User: The site centres on a helix leucine of the target, a response regulatory domain-containing protein from Marinovum. The binder is a nanobody, numbered sequentially along its chain.

Target: MKDSVEPSGLAHQDAAPVILVLERDPLIAEDIIGSLGAVCDCRVVHASQLEEFLAKLVEEAHVLAAFLEMRLSKVVESGLDQTLAQKGAGIVLTVGEDDQKQAQEKGWGMLVRPFSDQMIGEALRSVVRPEAGQVSIP

Starting binder: DVQLVESGGGVVQPGGSLRLSCVASGYTSSLFDMGWYRQAPGKEREKVAHIFLKIFAFYADSAKGRFTISRDESKNTVYLQMNSLRPEDTAAYYCRATDARTKESYWGQGTLVTVSS

Predicted complex (target, then binder):
């Protein structure tokens, strides 16, 4: 049973939902992180390299969403999609615009450069599962 | 709950090859990464290679170009193909795995590789 919560006293320790970001370009990463901060009261975990991302992923018990600079075929071939689903995460791809139809069929988001705050927010909302319990997403 | 058993070590001449195997048993369905570490006498244990999920392989600088890690999920086995072996590759080689769900790490007992002329 999860009370909801007026989050003030406890939330500062470990209650914020986690969003993972795999993005090699530090300027693009900064834009994604900043836009997420504008739309979600969440803890953003960024990695610029895949090995670092995978190591950080294993440390999170629950993940709200992952923004991946990775082609759809690689995500599926590796089984990363299954691991993310087990942690509750929605998936947003930030590369591979030719994969957009396949991504939609899987319930994944796709961001096509250039990204705006509105596009990032819409992508997050499109992949967050309603039945999993909402955390503050406007 | 997970047991790791290494095999394939032995004595080989410089320039030779060995293939190490690590078989995982027990509750293996959520193992996230598997890999190889080694420890030479008098030295600290160091990472050699590991593979995340099905295909994401990473190597220490000392292994790049000579060693290849691979994983056969149907047999719960990870392999380390070691080519162009050098005397400095002499070590006990240990398999390690990490469970994504529990975050626990497991180690095998090691297999000895000796490269000498």
């Amino acid at each position: 049973m999860k009370d909801s919560v007026e989050p003030s006293g406890l939330a500062h320790q470990d209650a914020a939902p986690v969003i993972l970001v795999l993005e090699r370009d530090p300027l693009i990463a900064e834009d994604i992180i900043g836009s997420l901060g504008a739309v979600c009261d969440c803890r953003v975990v960024h990695a610029s390299q895949l090995e670092e991302f995978l190591a950080k992923l294993v440390e999170e018990a629950h993940v709200l969403a992952a923004f991946l600079e990775m082609r759809l075929s690689k995500v599926v071939e590796s089984g990363l999609d299954q691991t993310l689903a087990q942690k509750g995460a929605g998936i947003v791809l930030t590369v591979g615009e030719d994969d957009q139809k396949q991504a939609q069929e899987k319930g994944w988001g796709m961001l096509v450069r250039p990204f705006s705050d509105q596009m990032i927010g819409e992508a997050l909302r499109s992949v967050v599962r309603p039945e999993a319990g909402q955390v503050s997403i406007p | 709950d997970v047991q790791l058993v290494e095999s394939g070590g032995g004595v080989v001449q410089p320039g030779g090859s060995l293939r190490l195997s690590c078989v995982a048993s027990g509750y293996t369905s959520s193992l996230f990464d598997m890999g190889w570490y080694r420890q030479a006498p008098g030295k600290e244990r160091e990472k050699v290679a590991h593979i995340f999920l099905k295909i994401f392989a990473f190597y220490a600088d000392s292994a790049k170009g000579r060693f290849t890690i691979s994983r056969d999920e149907s047999k719960n086995t990870v392999y380390l193909q070691m080519n162009s072996l050098r005397p400095e590759d002499t070590a006990a080689y240990y398999c390690r795995a990490t469970d994504a769900r529990t975050k626990e790490s497991y180690w095998g007992q090691g297999t000895l590789v000796t490269v000498s002329s």

What surrounds that leucine?

Model: Target L54 lies in a hydrophobic patch with L50, L57 and V58, flanked by acidic E51 and a second helical stretch around S78. Every structure and binding change here comes from computation, without confirmation by measurement. Each round mutates the parent, the best binder so far.

User: Does K54G bind more tightly or more loosely than the parent?

Model: Far more loosely, by prediction. Binder K54, in CDR2, rests against target S78 and forms a backbone-to-backbone hydrogen bond with it. The glycine variant has no reliable pose. Glycine can still make that bond, so the cost may lie in lost packing or a floppier loop.

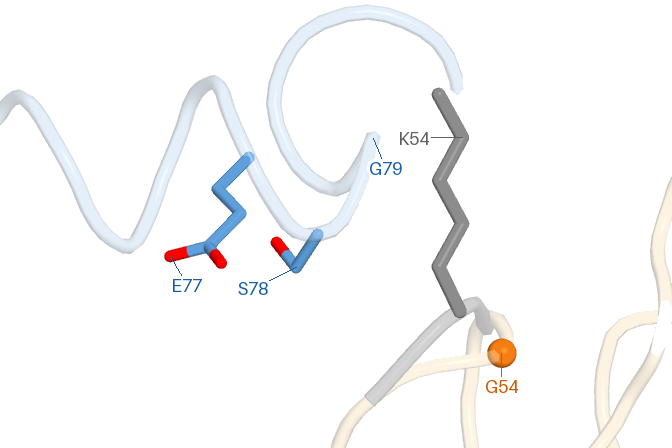
K54G laid onto the parent's pose near target E77, S78 and G79, with the old side chain gray, the new orange and target residues blue. Each close-up shows one of several predicted models, with close polar atoms joined by dashes; the text goes by what most predictions agree on, which may be fewer bonds.

User: Does F58I hurt or help?

Model: It is predicted to hurt badly. Binder F58, in CDR2, covers target L50, E51 and L54, and with isoleucine the model cannot place the binder dependably. A branched side chain probably cannot replace the ring's broad face.

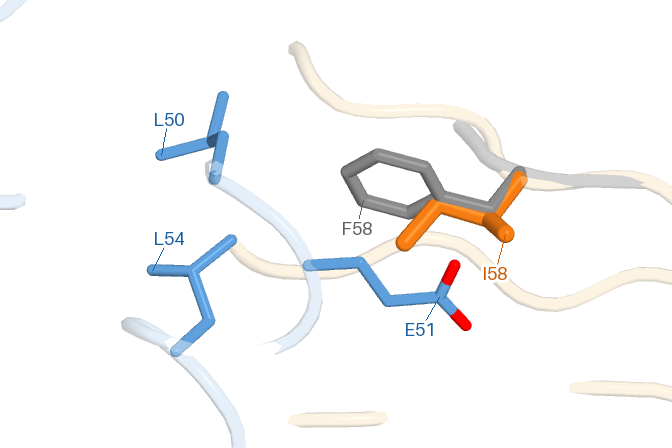
F58I laid onto the parent's pose, with target L50, E51 and L54.

User: If built, would K103Y beat the parent?

Model: Probably not; it is expected to fall short. Binder K103, in CDR3, hydrogen-bonds to the backbone of target E59 and lies against E59 and E60. Tyrosine leaves the pose uncertain, perhaps because a rigid ring fits this edge poorly.

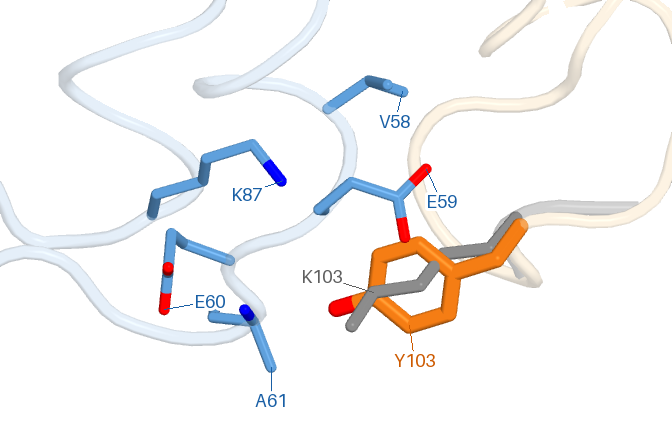
K103Y laid onto the parent's pose, with target V58, E59, E60, A61 and K87.

User: Is L53Y a gain-of-affinity mutation?

Model: No, predicted affinity drops sharply. Binder L53, in CDR2, nestles against target S78 and L80. No convincing pose emerges with tyrosine, which may be too large and polar for the spot.

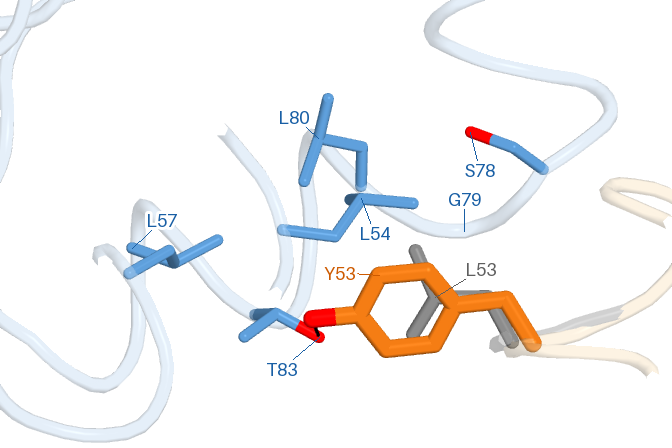
L53Y with target L54, L57, S78, G79, L80 and T83.

User: F52I: good idea or bad for binding?

Model: Good; computed affinity rises, and this becomes the parent. In CDR2, binder F52 touches target L54 and A55, whereas isoleucine keeps only L54. Binder F32 also loses target L57 and T83, and binder L53 loses target S78. These losses do not explain the gain, though a smaller hydrophobic residue may sit more comfortably against L54.

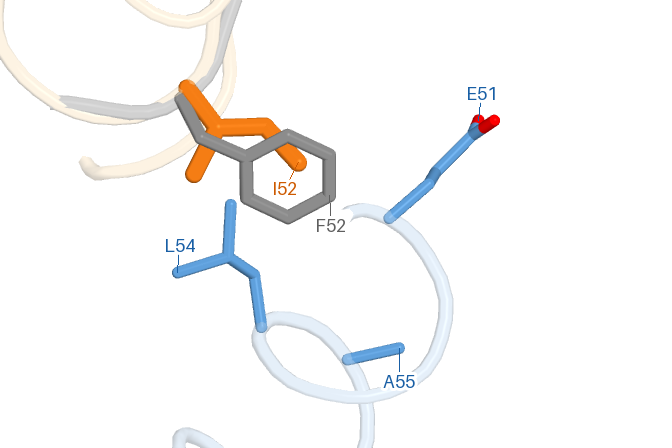
F52I with target E51, L54 and A55.

User: Where does L31F stand relative to the parent?

Model: Ahead in the predictions, so it is carried forward alongside F52I. Neither leucine nor phenylalanine at this CDR1 position makes lasting contact with the target. Any benefit is presumably indirect, perhaps through the shape of the loop.

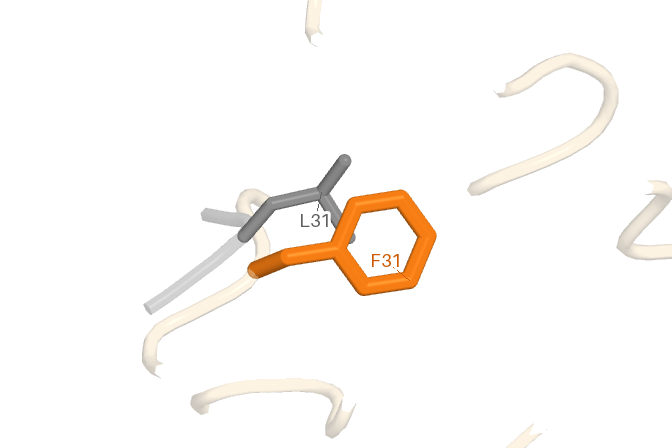
L31F, with no target residue close enough to be drawn.

User: Is binding tighter or looser with F32L?

Model: Much looser, as modelled. In the current parent, binder F32 in CDR1 spans target L54, L57 and V58. Leucine yields no trustworthy pose. It is still hydrophobic, which suggests that this patch needs the ring's reach and flat shape as well.

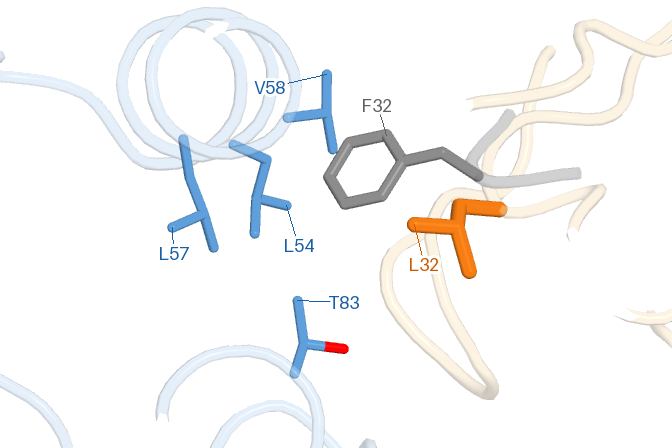
F32L with target L54, L57, V58 and T83.

User: Say whether L53Q hurts or helps.

Model: It hurts heavily in the predictions. Binder L53 now leans only on target L80, and with glutamine the pose is unresolved. A polar amide is a poor partner for leucine; together with tyrosine, this points to a need for a compact, nonpolar side chain.

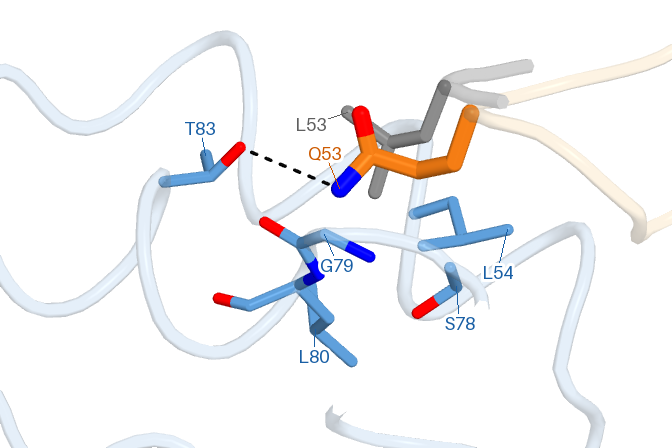
L53Q with target L54, S78, G79, L80 and T83.

User: Would a K54T variant outdo the parent?

Model: Probably not; it is expected to fall far short. The parent's K54 still has its backbone bond and packing with target S78, while threonine gives no settled pose. Flexible glycine and branched threonine both fare poorly, so lysine's long chain, or the backbone shape it favors, seems to matter.

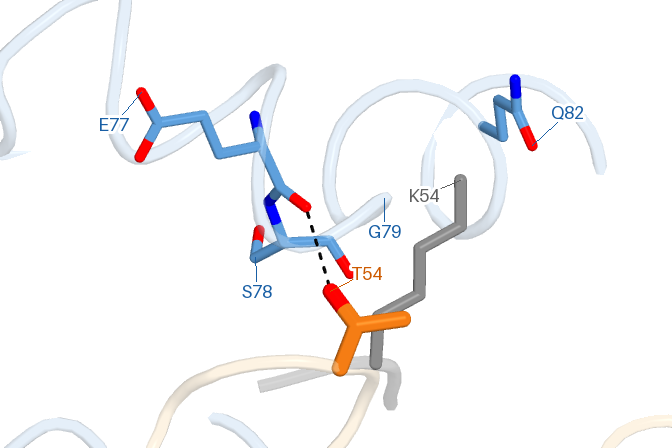
K54T with target E77, S78, G79 and Q82.

User: Does F56Y gain affinity?

Model: No, the computed loss is large. Binder F56, in CDR2, sits among target L50, L54, M70, K74 and S78, bridging both sides of the site. Adding only a hydroxyl leaves the model without a firm pose. That group may lack room or a hydrogen-bond partner in these largely nonpolar surroundings.

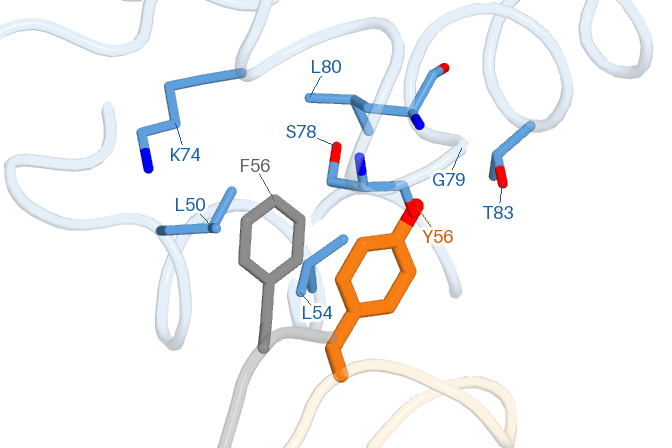
F56Y with target L50, L54, K74, S78, G79, L80 and T83.

User: And I55G, good idea or bad?

Model: Bad; predicted binding plunges. Binder I55, in CDR2, lies along target K74, E77 and S78, whose carbon atoms offer packing surface despite their polar tips. The glycine variant cannot be placed with confidence, plausibly because it removes that cover and loosens the loop.

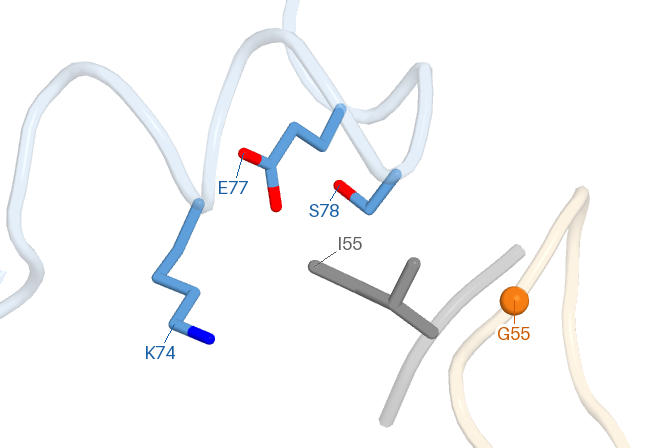
I55G with target K74, E77 and S78.

User: How does F58L compare with the parent?

Model: It is modelled far behind. The binder's ring again covers target L50, E51 and L54, and leucine, like isoleucine, produces no dependable pose. Both results suggest that aromatic size and shape count here, beyond hydrophobicity alone.

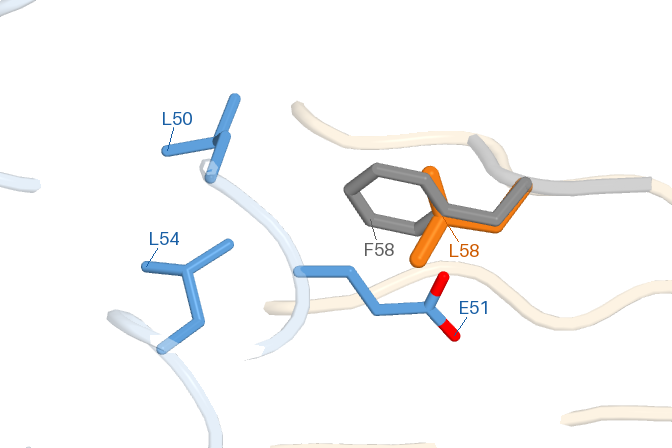
F58L laid onto the parent's pose, with target L50, E51 and L54.

User: Now that the parent carries L31F/F52I, does L53Y bind more tightly or more loosely?

Model: Far more loosely, the prediction says. Binder L53 contacts just target L80 in this background, yet tyrosine again leaves the pose in doubt. The inherited mutations apparently do nothing to accommodate it.

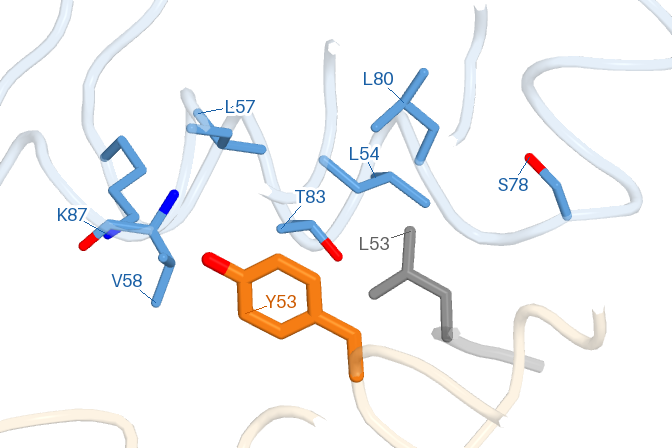
L53Y with target L54, L57, V58, S78, L80, T83 and K87.

User: Does K103A hurt or help?

Model: It is predicted to help greatly, and becomes the parent. By now binder K103 touches only target V58, without its initial hydrogen bond to E59. Alanine fits against both V58 and E59. Since bulky tyrosine did worse earlier, a small side chain may let CDR3 settle closer to the helix.

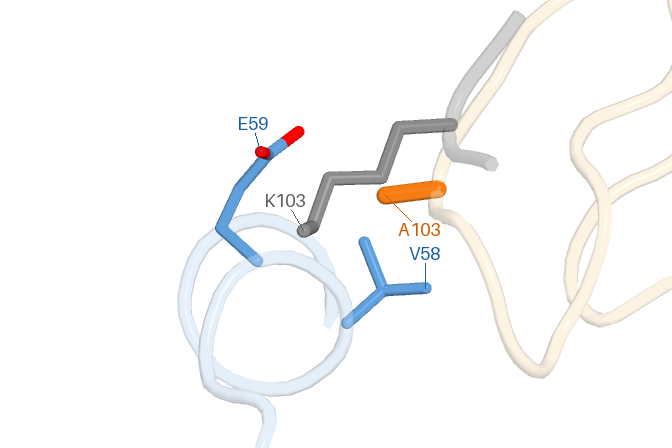
K103A with target V58 and E59.

User: Would A100V beat that parent?

Model: Probably not; they are predicted to be about even, so alanine stays. Binder A100, in CDR3, only grazes target V58 and K87. Valine also brushes T83 and Q86, but such glancing contacts seem to add little.

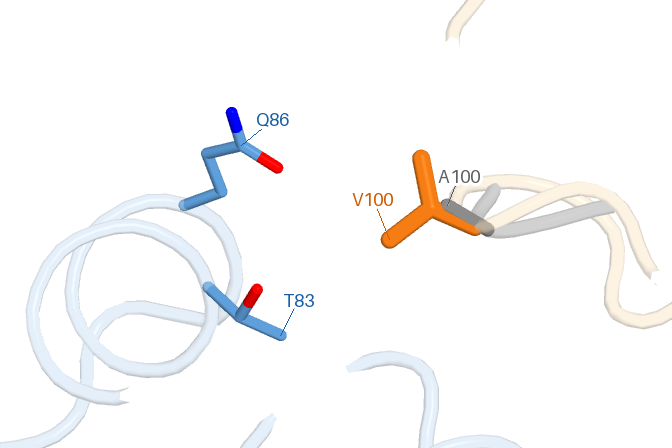
A100V with target T83 and Q86.

User: Which design comes out best overall?

Model: The one carrying L31F/F52I/K103A. It is predicted to bind far better than the start, with a confidently modelled interface.

Final binder: DVQLVESGGGVVQPGGSLRLSCVASGYTSSFFDMGWYRQAPGKEREKVAHIILKIFAFYADSAKGRFTISRDESKNTVYLQMNSLRPEDTAAYYCRATDARTAESYWGQGTLVTVSS

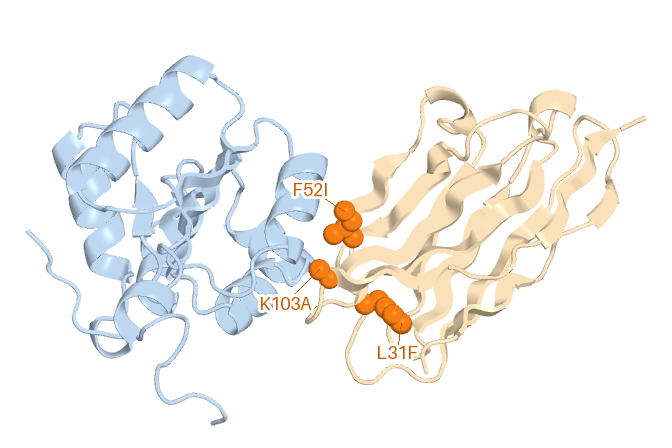
The whole final complex, with the target pale blue, the binder pale orange and side chains that differ from the start as orange spheres.

User: So what does this target want from a binder?

Model: The predictions favor hydrophobic cover around target L54, with phenylalanine at binder positions 32, 56 and 58 and the smaller isoleucine at 52. Across the site, they favor binder L53 against target L80, I55 against E77 and S78, and K54 with its backbone bond to S78. Target E51 keeps a salt bridge to binder framework K47 and a hydrogen bond to binder H50, though neither is tested by mutation.

At the binder's edges, alanine is favored at 103 and phenylalanine at 31, the latter without direct contact, while 100 accepts alanine or valine. The predictions argue against aliphatic replacements at 32 or 58, a hydroxyl on 56, bulky or polar residues at 53, shortening 54 or 55, and tyrosine at 103.